Researcher: How does an antibody grip a surface where greasy and aromatic side chains lie beside charged ones? That is the problem at this mostly helical site on a TipAS antibiotic-recognition domain-containing protein from Lactobacillaceae.

The target is: MSKKKAKKQAKVEKQISDQYGDQEVKQSQQNWNSYSDEKKAAIIKESNEIFVDLAKLKDEDPDSEKVQQLMVRWHQFLLNFYNPSIELLRGLNEMYADDPKFKKKFEKIDPDLPDFLHASIDTYVDKLEDQWVEENQNTLDNEL

The starting antibody Fv is: VH: QITLKESGPTLVKPTQTLTLTCTVSGFNVNLYTLHWIRQPPGKALEWLGVIYLLFITFYNAAFMSRLTITKDNSKNQVVLTMNNMDPVDTATYYCARTEPKQLAFEYWGQGTLVTVSS VL: DIQMTQSPSSLSASVGDRVTITCKASQDISNYLAWYQQKPGKAPKLLIYDASNRATGVPDRFSGSGYGTDFTFTISSLQPEDIATYFCQQQDDVPETFGQGTKLEIK

Predicted starting complex, target first:
Amino acid sequence: MSKKKAKKQAKVEKQISDQYGDQEVKQSQQNWNSYSDEKKAAIIKESNEIFVDLAKLKDEDPDSEKVQQLMVRWHQFLLNFYNPSIELLRGLNEMYADDPKFKKKFEKIDPDLPDFLHASIDTYVDKLEDQWVEENQNTLDNEL
Amino acid sequence: QITLKESGPTLVKPTQTLTLTCTVSGFNVNLYTLHWIRQPPGKALEWLGVIYLLFITFYNAAFMSRLTITKDNSKNQVVLTMNNMDPVDTATYYCARTEPKQLAFEYWGQGTLVTVSS
Amino acid sequence: DIQMTQSPSSLSASVGDRVTITCKASQDISNYLAWYQQKPGKAPKLLIYDASNRATGVPDRFSGSGYGTDFTFTISSLQPEDIATYFCQQQDDVPETFGQGTKLEIK
């Protein structure tokens, strides 16, 4: 790959990675800090219910409608904290899979959940990335 | 270039609250996991706590009742607050960052010595 | 809490010697173990992560091995600049805990 072509490709990948930037994170963090202890507890309980429900679907295709609807619920749960970028969602998925402190929590729900969760989030984020590329095709073409 | 720098008071009186700030450069603090560690003079390192990508925190149970770790994305900072300081809390305090997909502390601040005495 | 017992607590060796330091975890920590070097007045420096992987820029003379509870750190040929204290750290569970350190001196 030529040096110039590789630089253009890296720029495109950075634009996708930065799509949902730090401004939205700041706003969501401020919302969480304003919540009562009761609301915070309810939000955390919702997250646990999402993972329990996902474990019940572990024999389904990660791309199935039911699984992906749970990923929408998971993504909306995150909005109580911030509006994460695609890069942040992928980083969170890797954190869930690689850090024993999180992996052990998911294993307690179901031994197969860590792998299934990773595949389910990965599929969901791939769809978000594809949708972003499709919606921004004219900008990408003009810059390439 | 990735850097971390701890700042705050170097002398604190017993019972007071310590606030330390880790200011980072070269990366977005929201995308990375940061830890606080301390080292009493001549003693082993003590892990205090961690703040993850979602502002998820874990604290060492020995300090949990008086310890808070937060992120301030607008200032690219992580903040340690420790209430009710005691002379045994005298230590050098470090912030540290992991690389993606690894747990070990690749980047450390230079550390700041906090002395707790009357 | 997971206890990390490091041996020896101090060690004196000549330039060119092979140096071995061990850490024993009080419970199975898989490969979630790191080794650090710390010189006086300085922050620790990561040498080994995941029990056996050298961090970026770490010389080949440093190596690590082990799994479960028993871990070994080796300097294959000691150099003068290797004078430091060496620590292991487990990352399997909270609180993350460190060994007490091994002070390495040159004869």
């Amino acid at each position: 790959m030529s040096k110039k072509k590789a630089k253009k490709q890296a720029k495109v990948e950075k634009q996708i990675s930065d799509q949902y930037g730090d401004q939205e994170v700041k706003q969501s963090q401020q919302n969480w800090n304003s919540y009562s202890d009761e609301k915070k507890a309810a939000i955390i309980k919702e997250s646990n219910e999402i993972f329990v429900d996902l474990a019940k679907l572990k024999d389904e295709d990660p791309d199935s409608e039911k699984v992906q609807q749970l990923m929408v619920r998971w993504h909306q749960f995150l909005l109580n904290f911030y509006n994460p970028s695609i890069e942040l969602l992928r980083g969170l998925n890797e954190m869930y899979a690689d850090d024993p402190k999180f992996k052990k929590k998911f294993e307690k729900i179901d031994p197969d959940l860590p792998d299934f969760l990773h595949a389910s989030i990965d599929t969901y984020v791939d769809k978000l990335e594809d949708q972003w590329v499709e919606e921004n095709q004219n900008t990408l073409d003009n810059e390439l | 270039q990735i850097t971390l720098k701890e700042s705050g008071p170097t002398l604190v009186k017993p019972t007071q609250t310590l606030t330390l700030t880790c200011t980072v450069s070269g990366f977005n603090v929201n995308l990375y996991t940061l830890h606080w560690i301390r080292q009493p003079p001549g003693k082993a390192l003590e892990w205090l706590g961690v703040i993850y990508l979602l502002f998820i925190t874990f604290y060492n149970a020995a300090f949990m009742s008086r310890l808070t770790i937060t992120k301030d994305n607008s200032k690219n900072q992580v903040v340690l607050t420790m209430n009710n300081m005691d002379p045994v809390d005298t230590a050098t305090y470090y912030c540290a960052r992991t690389e993606p997909k690894q747990l070990a502390f690749e980047y450390w601040g230079q550390g700041t010595l906090v002395t707790v005495s009357s | 809490d997971i206890q990390m017992t490091q041996s020896p607590s101090s060690l004196s060796a000549s330039v060119g010697d092979r140096v071995t330091i061990t850490c024993k975890a009080s419970q199975d920590i898989s490969n979630y173990l790191a080794w650090y070097q710390q010189k006086p007045g300085k922050a620790p420096k990561l040498l080994i992560y995941d029990a056996s992987n050298r961090a970026t820029g770490v010389p080949d003379r440093f190596s690590g091995s082990g799994y479960g509870t028993d871990f070994t750190f080796t300097i294959s040929s000691l150099q003068p600049e290797d004078i430091a204290t060496y620590f292991c750290q487990q990352q399997d569970d909270v609180p993350e805990t460190f060994g007490q350190g091994t002070k390495l001196e040159i004869k």

Modeller: Covering the nonpolar groups releases water, while covering a charge is costly unless it finds a partner. Every structure and binding outcome here comes from computation, with nothing measured. H: and L: mark the binder's heavy and light chains, and target residues have no prefix. Numbering is sequential along each chain.

Researcher: The first trial is L:E96D, in CDR-L3. L:Glu96 lies against Lys101 and forms a salt bridge with it. What does a shorter acid do?

Modeller: It is predicted to weaken binding greatly, so the start remains the running best. No reliable bound arrangement emerges. Since the charge is unchanged, the likely issue is reach: aspartate may hold its carboxylate too far from the lysine.

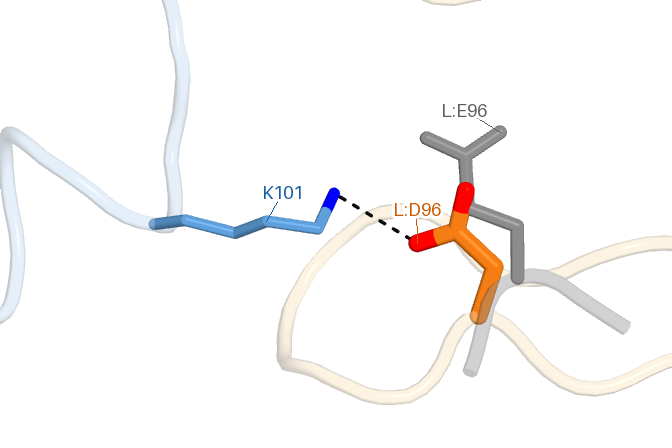
The L:E96D swap beside Lys101, with the old side chain gray, the new one orange and target residues blue. Throughout, dashed lines are the polar contacts of just the one model drawn; the discussion ignores those that don't recur across predictions.

Researcher: In CDR-H2, H:Leu54 touches Leu78, Tyr82 and Leu92. What about H:L54F?

Modeller: This swap is predicted to strengthen binding and gives the new running best. The ring keeps those neighbours and adds Phe81 and Pro84, and a backbone hydrogen bond to Tyr82 appears. Fuller occupation of this hydrophobic pocket probably outweighs the losses at Lys101, which gives up a backbone hydrogen bond with L:Gln91 and its packing against L:Glu96.

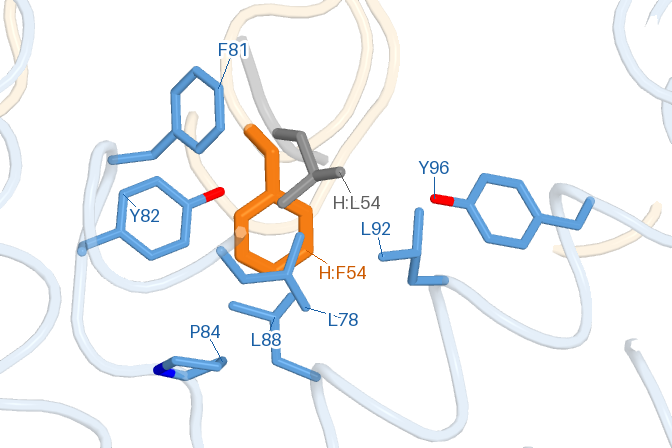
H:L54F among target residues including Leu78, Phe81, Tyr82, Pro84 and Leu92.

Researcher: L:Asp92 makes a salt bridge and a backbone hydrogen bond with Lys104. How does L:D92Y fare?

Modeller: Predicted binding is about the same, and the aspartate stays. Tyrosine keeps the backbone bond and rests against Pro100 and Lys104. Meanwhile, L:Asp93 takes over the salt bridge and L:Gln91 regains its bond to Lys101, which may offset the lost charge.

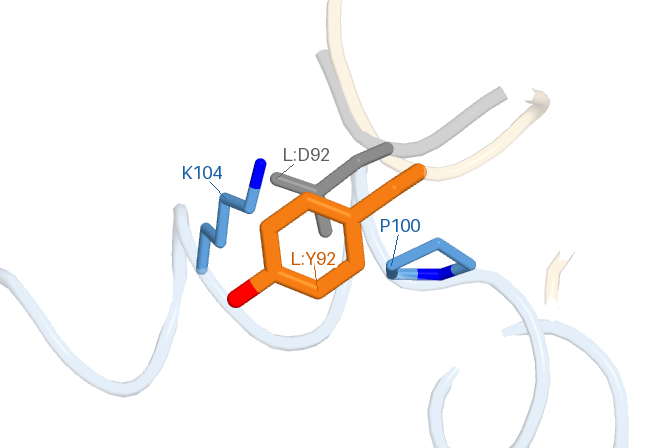
L:D92Y with the target's Pro100 and Lys104.

Researcher: And L:Y32Q, in CDR-L1, where the tyrosine leans on Pro100?

Modeller: It leaves modelled binding essentially unchanged and is not carried forward. Glutamine also meets Pro100, suggesting that this contact does not require an aromatic ring.

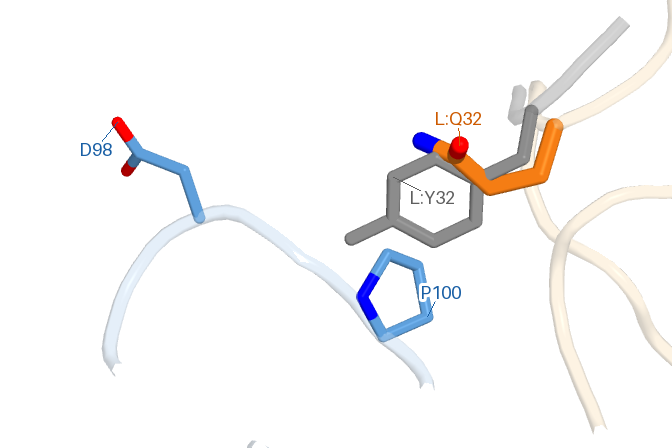
L:Y32Q near the target's Asp98 and Pro100.

Researcher: H:Leu31, in CDR-H1, contacts Leu88. What happens with H:L31Y?

Modeller: There is no appreciable change in predicted binding, so the running best keeps leucine. Tyrosine touches the same Leu88, and its extra bulk apparently finds nothing more to grip.

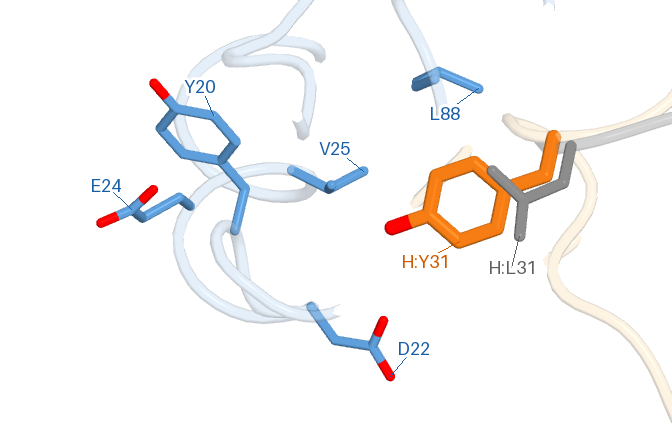
H:L31Y with the target's Tyr20, Asp22, Glu24, Val25 and Leu88.

Researcher: H:F54Y adds a hydroxyl to the ring that sits among Leu78, Phe81, Tyr82, Pro84 and Leu92. What follows?

Modeller: Binding is predicted to weaken sharply, and phenylalanine stays. The variant cannot be placed on the target with confidence. Plausibly the hydroxyl crowds the pocket, or must shed its water without gaining a hydrogen bond in return.

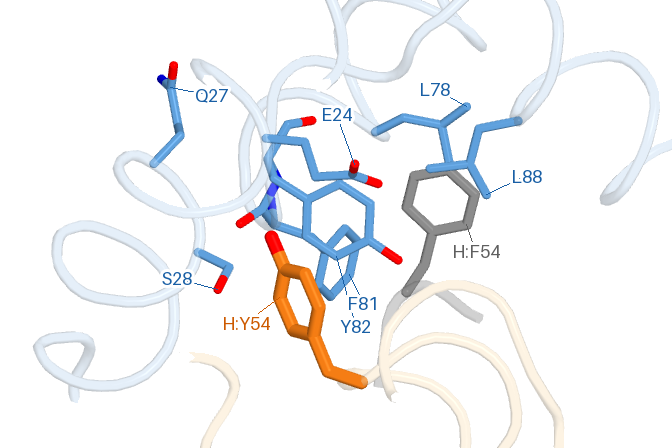
H:F54Y laid onto the earlier design's pose, near target residues including Leu78, Phe81, Tyr82 and Leu88.

Researcher: In CDR-H3, H:Leu103 lies against Asp99 and Pro100. How about H:L103Y?

Modeller: The swap is predicted to weaken binding substantially and is dropped. Yet tyrosine keeps those neighbours, reaches Asp98 and hydrogen-bonds to Asp99 and Lys101. Further contacts appear elsewhere, although H:Phe58 loses touch with Lys101. The contacts do not readily explain so large a decline.

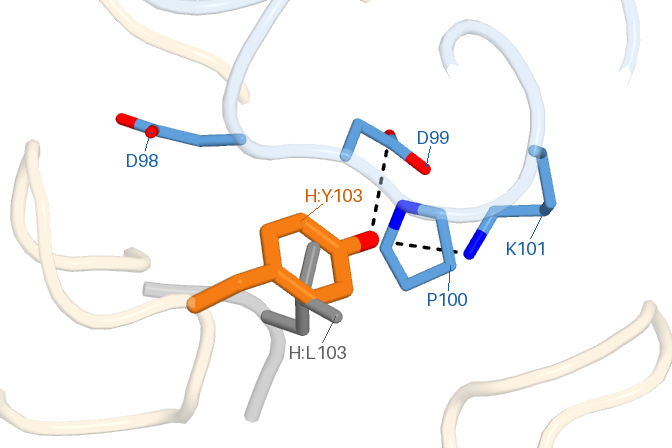
H:L103Y beside the target's Asp98, Asp99, Pro100 and Lys101.

Researcher: In the running best, H:Phe55 of CDR-H2 meets Trp32 and Tyr82. What does H:F55T do?

Modeller: Predicted binding becomes far weaker, so the ring is retained. With no trustworthy structure for the variant, the reason is an inference: small, polar threonine probably cannot cover those aromatic neighbours as a broad ring does.

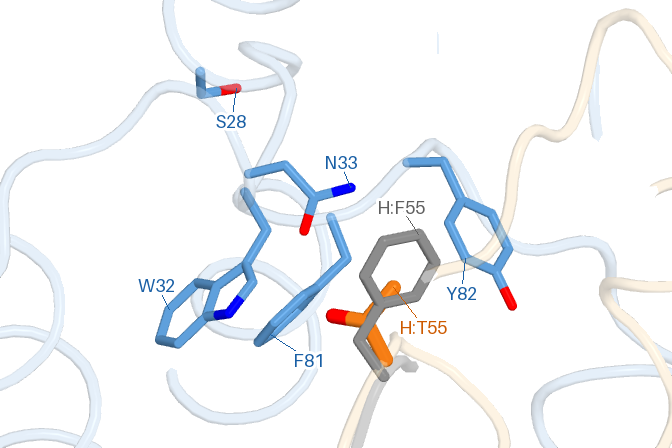
H:F55T with the target's Ser28, Trp32, Asn33, Phe81 and Tyr82.

Researcher: L:Val94, in CDR-L3, rests against Lys101. What is the outcome of L:V94Q?

Modeller: This trial is predicted to weaken binding severely, and valine stays. No dependable complex emerges. Lysine has a hydrocarbon stem beneath its charge, and compact valine may suit that stem better than a longer, flexible amide.

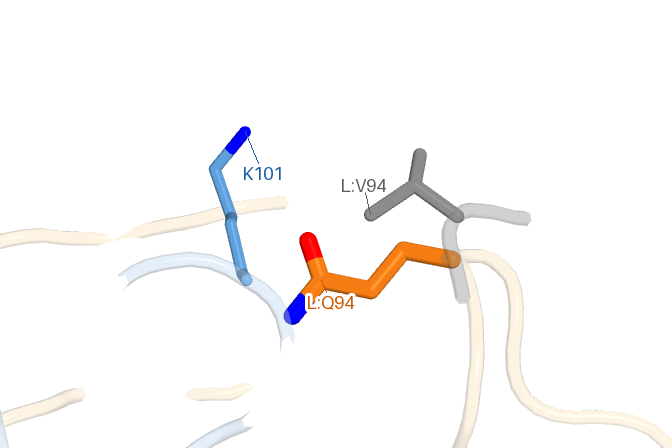
L:V94Q next to the target's Lys101.

Researcher: H:Phe58, in CDR-H2, touches both Lys101 and Phe102. What about H:F58Y?

Modeller: A large weakening of binding is predicted, leaving the running best as it is. The binder shifts on the target, and tyrosine only grazes Phe102, with the Lys101 contact gone. The position seems to need a wholly nonpolar ring to sit snugly against this pair.

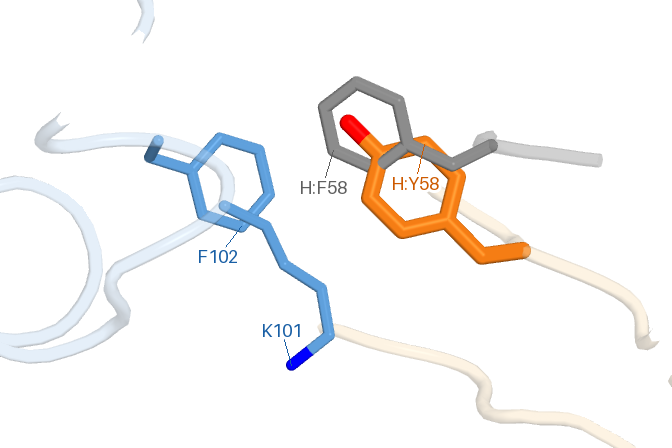
H:F58Y alongside the target's Lys101 and Phe102.

Researcher: L:Asn53, in CDR-L2, has no consistent contact with the target. How does L:N53S compare?

Modeller: It is predicted to strengthen binding, and joins H:L54F in the running best. Serine makes no lasting contact either, so the contacts do not explain the gain. An indirect effect on loop shape is only a possibility.

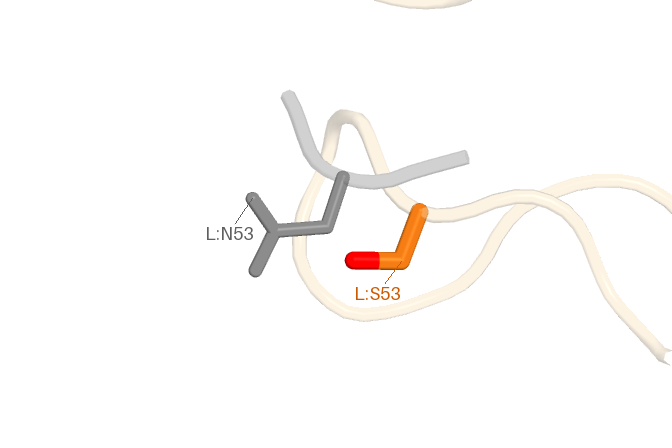
L:N53S, with no target residue close enough to be drawn.

Researcher: H:Asn30, in CDR-H1, touches Tyr82 and shares a backbone hydrogen bond with it. What comes of H:N30L?

Modeller: Binding is predicted to strengthen, and this swap is carried forward too. Leucine preserves both interactions with Tyr82 and also reaches Val25 and Gln29. It likely extends the nonpolar packing onto that helix without disturbing the backbone bond.

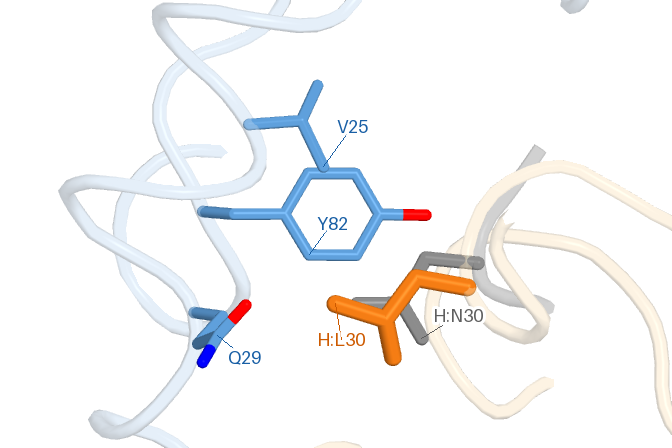
H:N30L among the target's Val25, Gln29 and Tyr82.

Researcher: H:Tyr52, in CDR-H2, lies against Met95, Asp99 and Phe102, and hydrogen-bonds to Asp99. What does H:Y52D give?

Modeller: It is predicted to weaken binding drastically, so tyrosine remains. The variant's placement is uncertain. Aspartate probably forfeits the ring's packing while replacing a hydrogen-bond donor with a charge that repels Asp99.

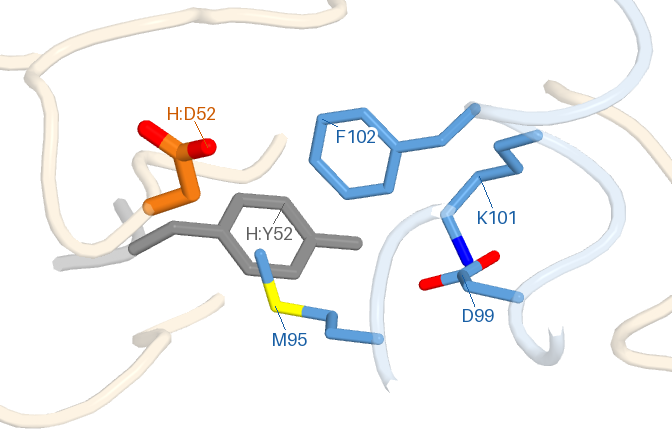
H:Y52D with the target's Met95, Asp99, Lys101 and Phe102.

Researcher: H:F58S puts a small side chain where the ring meets Lys101 and Phe102. How does that fare?

Modeller: Modelled binding is much weaker, and the swap is discarded. No convincing bound structure results. Serine presumably leaves the pair uncovered, which, together with the tyrosine variant, suggests that both size and nonpolar character matter here.

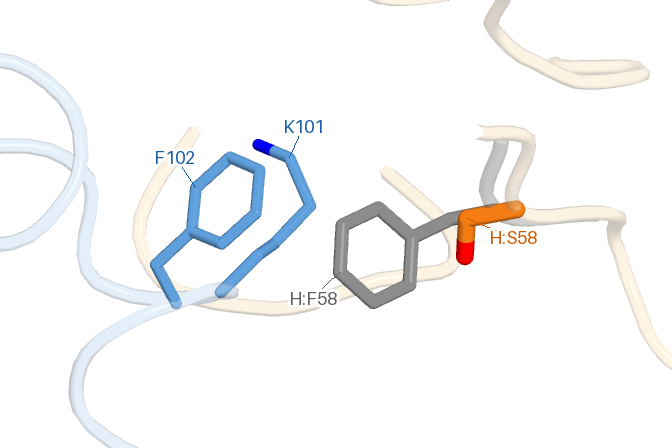
H:F58S laid onto the earlier design's pose, beside the target's Lys101 and Phe102.

Researcher: H:Phe54 now touches Leu78, Phe81, Tyr82, Pro84, Leu88 and Leu92, and still has its backbone bond to Tyr82. What about H:F54I?

Modeller: Isoleucine is predicted to weaken binding markedly and is not adopted. The binder shifts, and the residue gains Tyr96 but loses Phe81, Pro84, Leu88 and the backbone bond. H:Leu30 also loses its bond to Tyr82, although H:Leu53 gains one and H:Phe55 reaches Gln29. Given the leucine and tyrosine results, the pocket appears to prefer a flat ring without a polar tip.

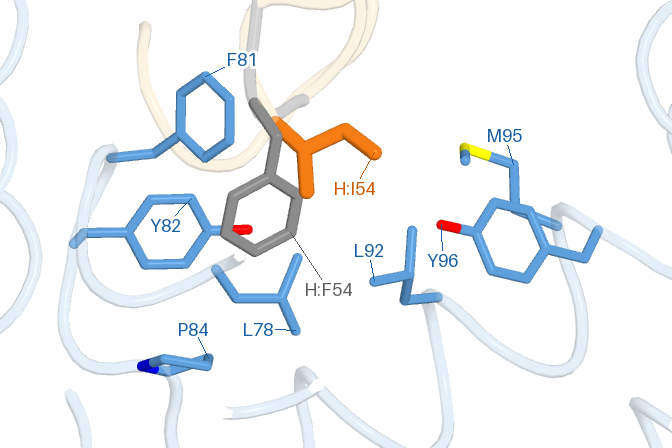
H:F54I among target residues including Leu78, Phe81, Tyr82, Pro84, Leu92 and Tyr96.

Researcher: Which design comes out best overall?

Modeller: The one combining H:L54F, L:N53S and H:N30L. It is predicted to bind far more strongly than the start, and its interface is modelled with confidence.

Its sequence is: VH: QITLKESGPTLVKPTQTLTLTCTVSGFNVLLYTLHWIRQPPGKALEWLGVIYLFFITFYNAAFMSRLTITKDNSKNQVVLTMNNMDPVDTATYYCARTEPKQLAFEYWGQGTLVTVSS VL: DIQMTQSPSSLSASVGDRVTITCKASQDISNYLAWYQQKPGKAPKLLIYDASSRATGVPDRFSGSGYGTDFTFTISSLQPEDIATYFCQQQDDVPETFGQGTKLEIK

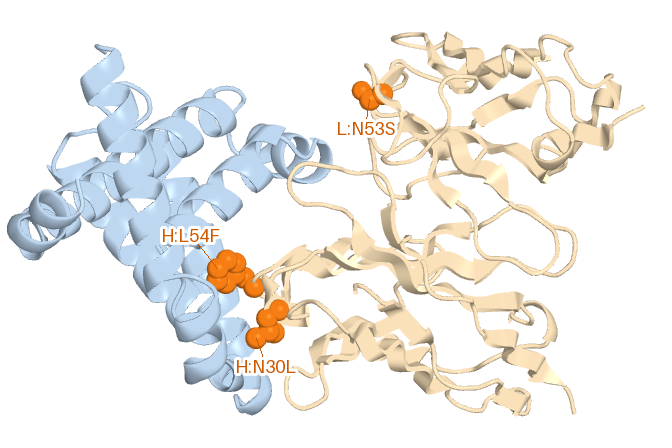
The whole final complex, with the target pale blue, the binder pale orange and side chains that differ from the start as orange spheres.

Researcher: So what does this target want from a binder?

Modeller: The predictions favor an interface built on the aromatic residues of CDR-H2. H:Phe54 fills the pocket around Leu78, Phe81 and Leu92, H:Phe55 lies by Trp32, H:Phe58 covers Lys101 and Phe102, and H:Tyr52 combines packing with a hydrogen bond to Asp99. Nonpolar H:Leu30 extends the contact towards Val25.

At the charged end, they favor the long acid L:Glu96 and compact L:Val94 against Lys101, with H:Leu103 beside Asp99 and Pro100. L:Ser53 is preferred to asparagine for reasons that remain unclear. H:Leu31, L:Tyr32 and L:Asp92 each tolerate the replacement tried.

The changes to avoid are adding hydroxyls to H:Phe54 or H:Phe58, trading the CDR-H2 rings for smaller side chains, shortening L:Glu96, and putting larger, more polar residues in place of L:Val94 or H:Leu103.